# Fitting a nanobody to 6-carboxy-5,6,7,8-tetrahydropterin synthase

The starting design was a nanobody whose binding loops lay mainly against an acidic helix of its target, 6-carboxy-5,6,7,8-tetrahydropterin synthase. Every structure and effect described here comes from a computed prediction of the interface, not from measurement.

Target sequence: MKEKFISTKVFDGYSTVFRQWRAEETHCKYLHGYGVSFLITFEGELDERNWVWDFGGMKRAKGTIDGKSPKDWMDYMFDHTLVVAEDDPYAYAFKKMDEAGVAQVRIVPAVGAERFAQFVFTKVDEFVQEETEGRVSVRRVEFRENNKNSAIYEPR

Starting nanobody: QVQLVESGGGLVQAGDSLRLACAASGITSNIVAMGWFRQAPGKEREYIARIFSTSGRAYYADSVKGRYTISRDNAKNTAYLQMNSLKPEDTANYYCAARRAGGWGSPDDPYDYWGQGTQVTVSS

The predicted pose of the binder on its target:
């Protein structure tokens, strides 16, 4: 039985806009700009260089997430973007803003701190499991929307 | 928490095609990959193919590359193995397997869930 180790990677500096359209009783129903960051926790056996995962690999991976390197995918999804739940009643209107060149719209299954953590987890976990042939997986993802609030997705 | 059920096995002649299905039930939203293995009598279990849930990328063992195709219907949580140009050497019990998100497996047993198997017999 080989020891398992934990390593982390932070993706920060994102300017992301979204709304939680079902939150009718709060200001969260309106579009807001957020300073967004993700902390991704990897777990696995060390490779021959005594690393869990080569963090440079997030930019130079042979595999992709939706046709992009992991870093480029994170930037594409969250940097200067308007992230919209696919069931948002105004999704069509937001797509028209993208077509008009006034927003960079990204459609996702659901929005919110917990759902963004889960979404990133799902994409990155599959990527690293594929890249390392199962040696490394994602243990959890923390989404942080400001210095006080975050949400963690960690499947048991 | 995930159950896998294989179907589609049977007796066929060399050169025939056969399609296996593996239906997943239970908590299937956390399956990251599904794969197929086979075991002939007196031999060790052999990896055949796997497919990743989100990307849809498929991988094959050299012994079946070009003859087998793995696919997945995410709406039905079902993986398929299309087997063409079957040979007597393909005779085996075929097993479906799945790997969960977050990975719990060891290097020696990388899949978390296994089906019961379905027999494929290829006659000359």
């Amino acid at each position: 039985m080989k020891e398992k180790f934990i390593s982390t990677k932070v993706f920060d500096g994102y300017s992301t806009v979204f709304r939680q359209w079902r939150a009718e009783e709060t200001h969260c129903k309106y579009l807001h700009g957020y300073g967004v960051s993700f902390l991704i926790t990897f777990e696995g056996e060390l490779d021959e260089r005594n690393w869990v995962w080569d963090f440079g690999g997030m930019k130079r991976a042979k595999g992709t997430i939706d046709g992009k390197s992991p870093k480029d995918w994170m930037d594409y999804m969250f940097d200067h973007t308007l992230v919209v739940a696919e069931d948002d009643p105004y999704a069509y209107a937001f797509k028209k803003m993208d077509e008009a060149g006034v927003a960079q719209v990204r459609i996702v299954p659901a929005v919110g701190a917990e759902r963004f953590a889960q979404f990133v987890f799902t994409k990155v976990d599959e990527f690293v499991q594929e890249e390392t042939e199962g040696r490394v997986s994602v243990r959890r993802v923390e989404f942080r929307e400001n210095n006080k609030n975050s949400a963690i997705y960690e499947p048991r | 928490q995930v159950q896998l059920v294989e179907s589609g096995g049977g007796l066929v002649q060399a050169g025939d095609s056969l399609r296996l299905a593996c239906a997943a039930s239970g908590i299937t939203s956390n399956i990251v990959a599904m794969g197929w293995f086979r075991q002939a009598p007196g031999k060790e279990r052999e990896y055949i193919a796997r497919i990743f849930s989100t990307s849809g990328r498929a991988y094959y063992a050299d012994s079946v590359k070009g003859r087998y195709t793995i696919s997945r219907d995410n709406a039905k949580n079902t993986a398929y193995l299309q087997m063409n140009s079957l040979k007597p050497e393909d005779t085996a019990n075929y097993y479906c397997a799945a790997r969960r998100a977050g990975g719990w497996g060891s290097p020696d047993d990388p899949y978390d869930y296994w089906g019961q198997g379905t027999q494929v017999t290829v006659s000359s």

Numbering is sequential along each chain, with no antibody scheme. The binder's Val32 in CDR1 and Phe52, Thr54 and Ser55 in CDR2 gathered around target Glu126, while its Phe52, Arg57 and Tyr59 met target Glu130. In CDR3, Arg99 hydrogen-bonded to target Gln129, and the Gly102 backbone to target Asp125 and Ser137. Each round made swaps in the template, the best binder so far.

## Round 1

Swapping phenylalanine 52 to tryptophan and tyrosine 59 to valine decreased predicted affinity relative to the template. Both original rings had rested on target Glu130, and the tyrosine also hydrogen-bonded to it. Valine cannot make that bond, a possible cost, although the variant could not be placed reliably.

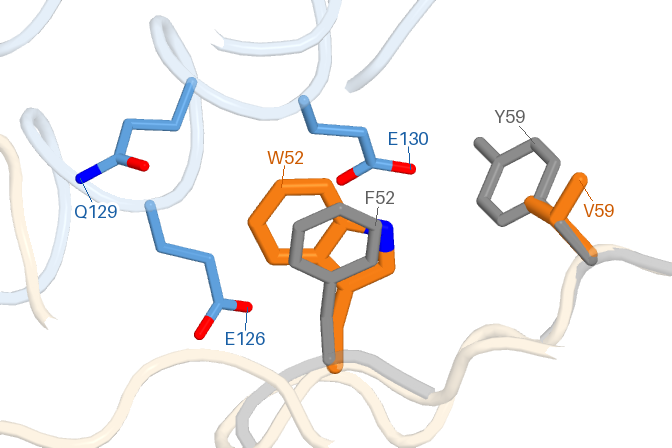
Phenylalanine 52 to tryptophan and tyrosine 59 to valine, overlaid on the template's pose, with old side chains gray, new ones orange, and target Glu126, Gln129 and Glu130 blue. Throughout, dashed lines are the polar contacts of just the one model drawn; a bond that most other predictions lack is treated as absent in the text.

## Round 2

Changing phenylalanine 52 to lysine, arginine 57 to tyrosine and glycine 105 to tyrosine left the nanobody predicted to bind less tightly. No dependable pose emerged. Losing the arginine's salt bridge to target Glu130 may have mattered, as may adding bulk where the glycine had grazed target Lys4.

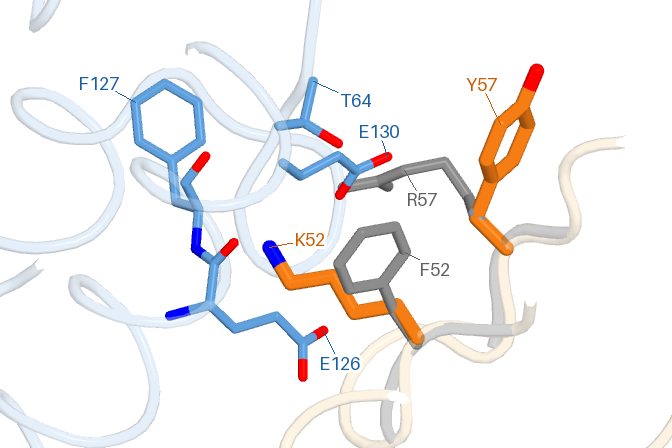
Arginine 57 to tyrosine and phenylalanine 52 to lysine, overlaid on the template's pose near target Thr64, Glu126 and Glu130.

## Round 3

Swapping threonine 54 to glutamine and arginine 99 to leucine improved predicted binding, and the variant became the template. Binder Gln54 kept the backbone hydrogen bond to target Glu126 and packed against that residue, while binder Ser55 gained a hydrogen bond to target Glu130. The leucine gave up arginine's bond to target Gln129. The CDR2 changes may have outweighed that loss, but neither swap was tested alone.

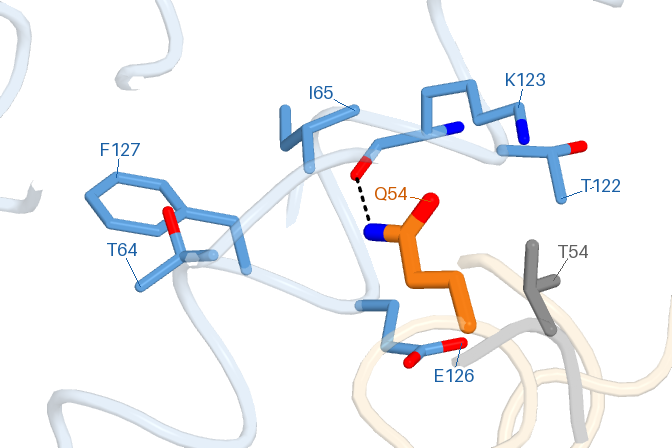
Threonine 54 to glutamine beside target Thr122, Lys123 and Glu126.

## Round 4

The modelled interaction suffered greatly on swapping alanine 101 to tyrosine and proline 107 to leucine. The alanine had packed against target Phe121, whereas the proline had no lasting contact in this template. With the variant's placement uncertain, the contacts did not explain the drop.

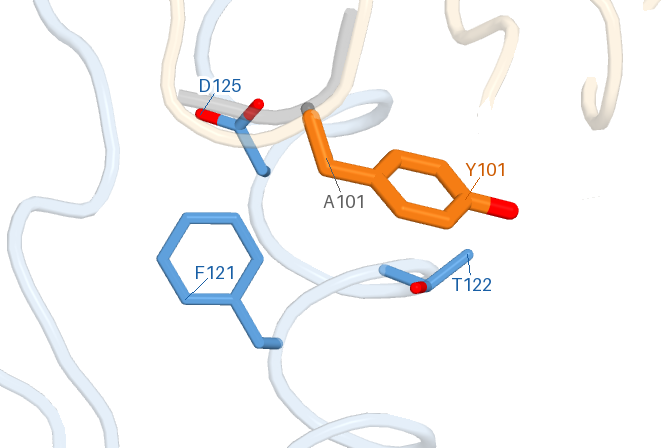
Alanine 101 to tyrosine beside target Phe121, Thr122 and Asp125.

## Round 5

After swaps of arginine 57 to threonine, glycine 103 to threonine and aspartate 109 to glutamate, predicted affinity fell sharply. The glycine's backbone had bonded to target Gln129, and the aspartate had no regular partner. The new contacts were unresolved, but a short, neutral threonine could not replace the arginine's salt bridge to target Glu130.

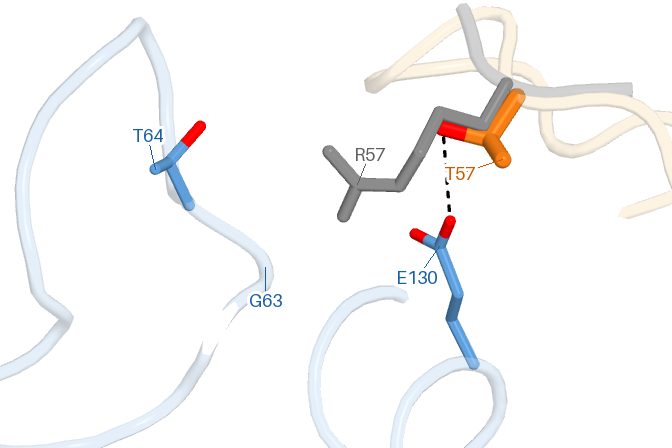
Arginine 57 to threonine near target Gly63, Thr64 and Glu130.

## Round 6

Changing leucine 99 to methionine and glycine 103 to serine left a binder expected to hold the target less tightly. Both positions had bordered target Gln129, the leucine only brushing it. The variant had no trustworthy pose, and the cause remained unclear.

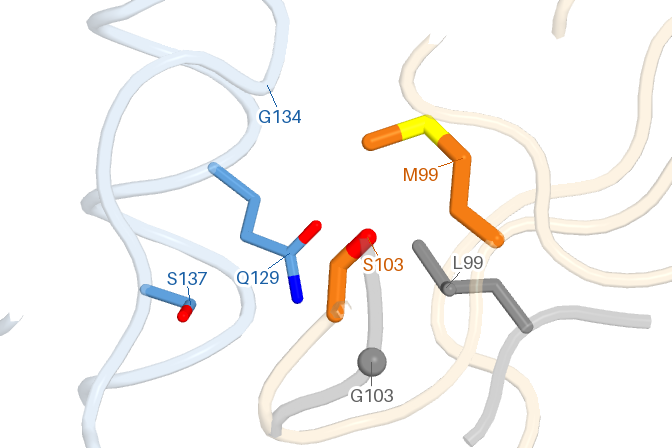
Glycine 103 to serine and leucine 99 to methionine near target Gln129, Gly134 and Ser137.

## Round 7

Swapping phenylalanine 52 to proline and glycine 103 to leucine severely impaired predicted binding. The ring had lain across target Glu126, Gln129 and Glu130. Proline offers less surface and restricts the backbone, so it may have disturbed CDR2, though no reliable structure showed this.

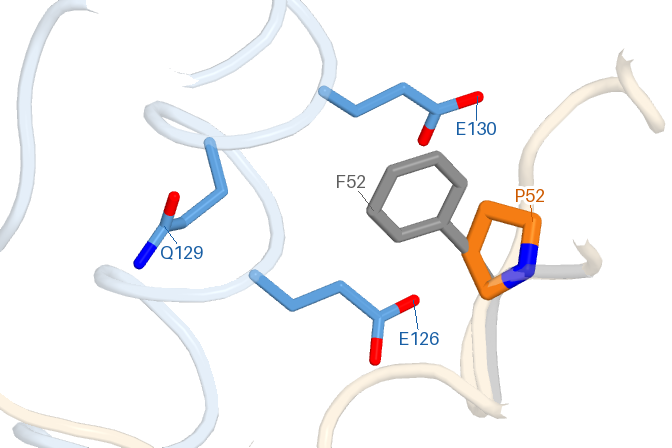
Phenylalanine 52 to proline, overlaid on the template's pose beside target Glu126, Gln129 and Glu130.

## Round 8

The computed interaction suffered on changing serine 29 to aspartate and tyrosine 59 to phenylalanine. The serine had made no persistent contact, and the new pose was uncertain. Phenylalanine keeps the ring but lacks the hydroxyl for bonding to target Glu130, a plausible loss. Extra negative charge near an acidic surface could also have contributed.

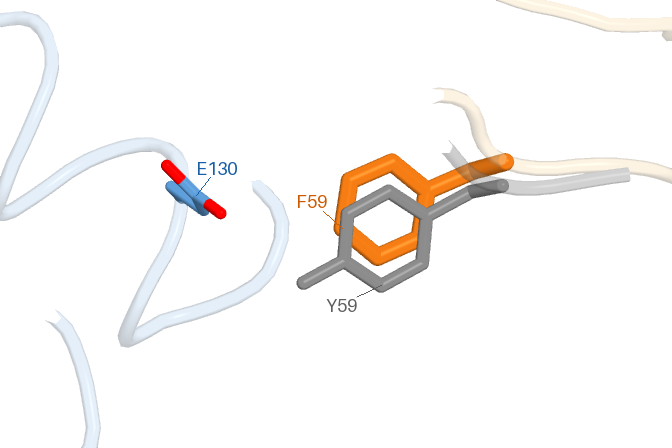
Tyrosine 59 to phenylalanine beside target Glu130.

## Round 9

Predicted affinity dropped steeply after swapping serine 55 to glutamine and arginine 57 to methionine. Both original residues had engaged target Glu130, through a hydrogen bond and a salt bridge respectively. The variant found no clear placement, perhaps partly because methionine offers length without positive charge.

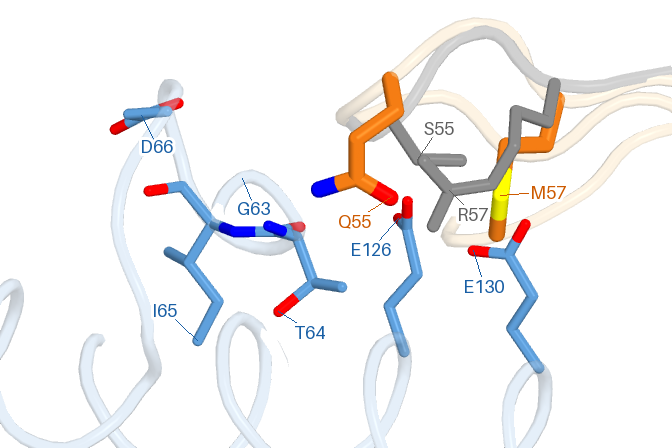
Serine 55 to glutamine and arginine 57 to methionine, overlaid on the template's pose near target Thr64, Glu126 and Glu130.

## Round 10

Changing leucine 99 to arginine, glycine 103 to threonine and proline 107 to leucine left the nanobody predicted to bind more tightly, and all three entered the template. The restored arginine regained its hydrogen bond to target Gln129, the threonine kept the backbone bond there, and the new leucine reached target Glu133. Binder Trp104 also settled against target Glu45, and binder Gly105 paired backbones with target Gly134.

The gain plausibly came from a better-seated CDR3. Binder Thr103 and Leu107 had each appeared in a losing combination, so a group's result need not apply to each member.

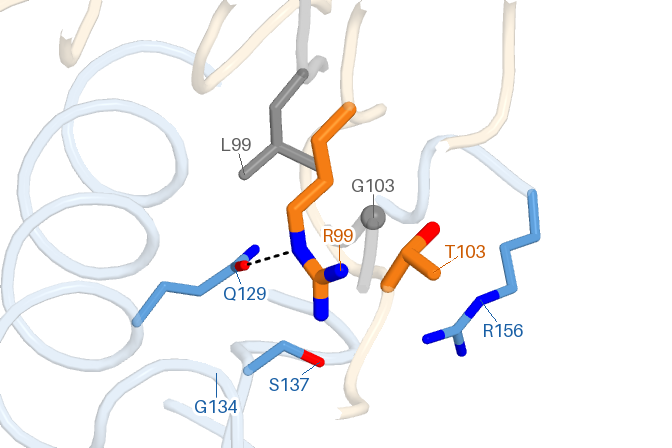
Glycine 103 to threonine and leucine 99 to arginine near target Gln129, Gly134 and Ser137.

## Round 11

Swapping tyrosine 59 to asparagine and glycine 102 to alanine greatly impaired modelled binding. The glycine's backbone had bonded to target Asp125, Ser137 and Arg156, a close approach that even a methyl group might obstruct. The ring against target Glu130 was also removed. Neither explanation could be checked without a credible pose.

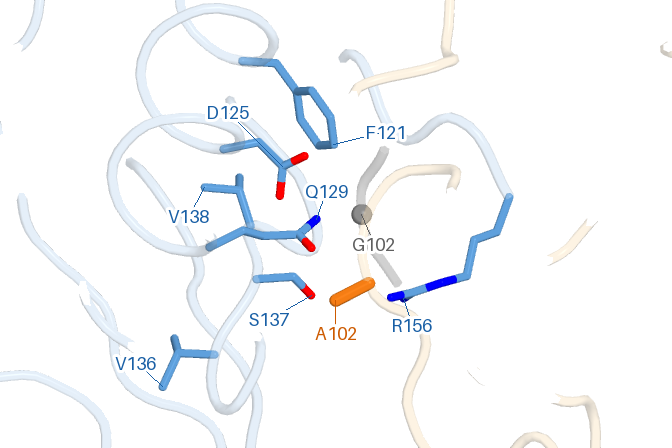
Glycine 102 to alanine, overlaid on the template's pose among target Asp125, Ser137 and Arg156.

## Round 12

The predicted interaction suffered heavily on changing valine 32 to asparagine and alanine 101 to phenylalanine. The valine had packed against target Glu126, while the alanine had only skimmed target Phe121, Asp125 and Gln129. The new arrangement was undetermined. Polar asparagine may have packed poorly, or the added ring may have fitted badly.

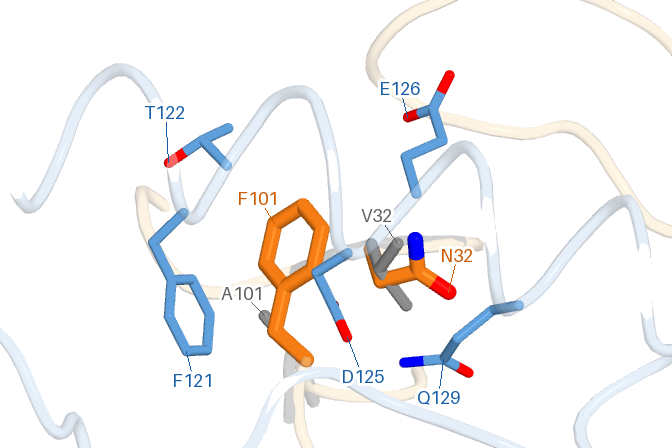
Valine 32 to asparagine and alanine 101 to phenylalanine, overlaid on the template's pose near target Phe121, Asp125 and Glu126.

## Round 13

Following swaps of alanine 101 to tyrosine and proline 110 to valine, predicted affinity increased greatly, and both joined the template. The tyrosine lay against target Phe121, Thr122 and Asp125 and hydrogen-bonded to target Glu126. Binder Gln54 gained contacts with target Thr122 and Lys123, and binder Leu107 a backbone bond with target Glu133, although binder Ser53 lost its backbone bond to target Glu126.

Position 110 made no stable contact before or after, but could have influenced loop shape. The same tyrosine had been part of the loss in round 4, suggesting that its value depended on the surrounding CDR3.

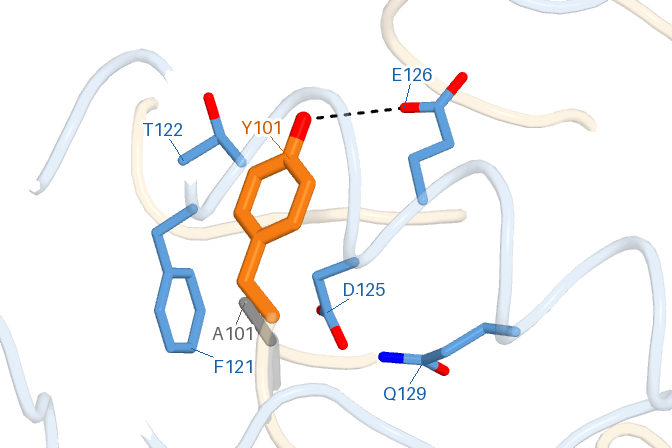
Alanine 101 to tyrosine beside target Phe121, Thr122, Asp125 and Glu126.

## Round 14

Changing arginine 50 to histidine and arginine 57 to lysine left a binder expected to hold far less tightly. The histidine lost a glancing contact with target Glu133. The lysine preserved the salt bridge to target Glu130 but not the hydrogen bond to the target's Thr64 backbone, so charge alone may not suffice. Binder Tyr101 also lost its contacts with target Phe121 and Glu126, suggesting a wider shift.

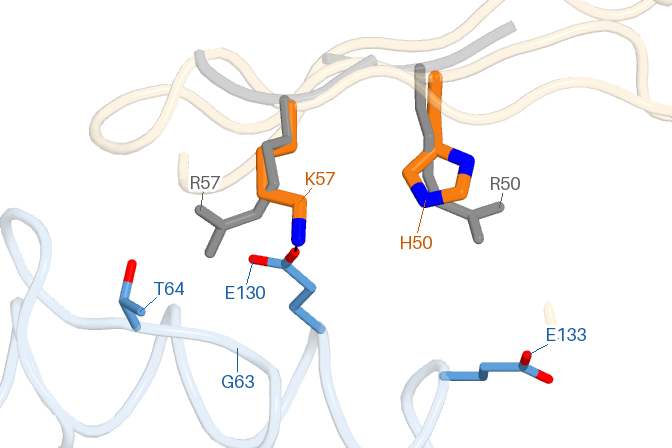
Arginine 57 to lysine and arginine 50 to histidine near target Thr64, Glu130 and Glu133.

## Round 15

Swapping phenylalanine 52 to histidine, arginine 100 to valine and threonine 103 to alanine strongly impaired predicted binding. The arginine had lightly touched target Gln129, and the threonine's backbone had bonded to it. No convincing pose resulted, but histidine's smaller, more polar ring may have covered target Glu126 and Glu130 less well.

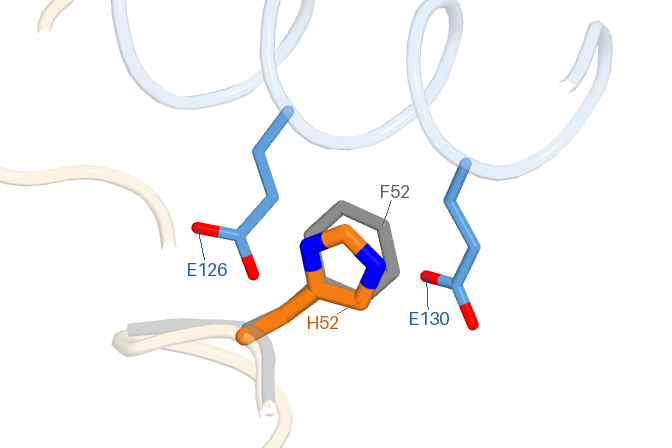
Phenylalanine 52 to histidine, overlaid on the template's pose beside target Glu126 and Glu130.

## The final design and what the target wants

The round 13 design was the best overall, with far better predicted binding than the start. It carried threonine 54 to glutamine, alanine 101 to tyrosine, glycine 103 to threonine, proline 107 to leucine and proline 110 to valine.

Final nanobody: QVQLVESGGGLVQAGDSLRLACAASGITSNIVAMGWFRQAPGKEREYIARIFSQSGRAYYADSVKGRYTISRDNAKNTAYLQMNSLKPEDTANYYCAARRYGTWGSLDDVYDYWGQGTQVTVSS

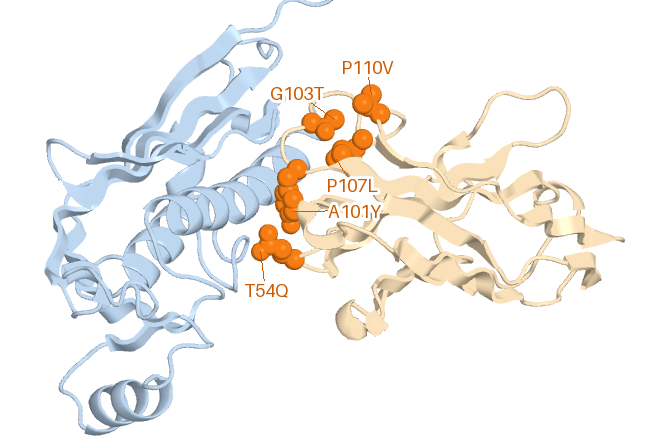
The final complex, with the target pale blue, the binder pale orange and side chains that differ from the start as orange spheres.

The predictions favor a binder that surrounds target Glu126 and Glu130 with both packing surfaces and hydrogen-bond donors. On the binder, that means nonpolar Val32 and Phe52, polar Gln54 and Ser55, the hydroxyl-bearing ring of Tyr59, and Arg57, which supplies charge while also reaching the target's backbone.

In CDR3, they favor Arg99 bonding to target Gln129, Tyr101 lying along the helix, a tiny Gly102, and Trp104 and Leu107 packing against neighboring target loops, in the company of binder Thr103 and Val110.

They disfavor combinations that replace binder Phe52, Arg57 or Tyr59, even conservatively, and, on thinner evidence, those that make position 32 polar or enlarge position 102. Because swaps always came in groups, each single-position preference remains an inference.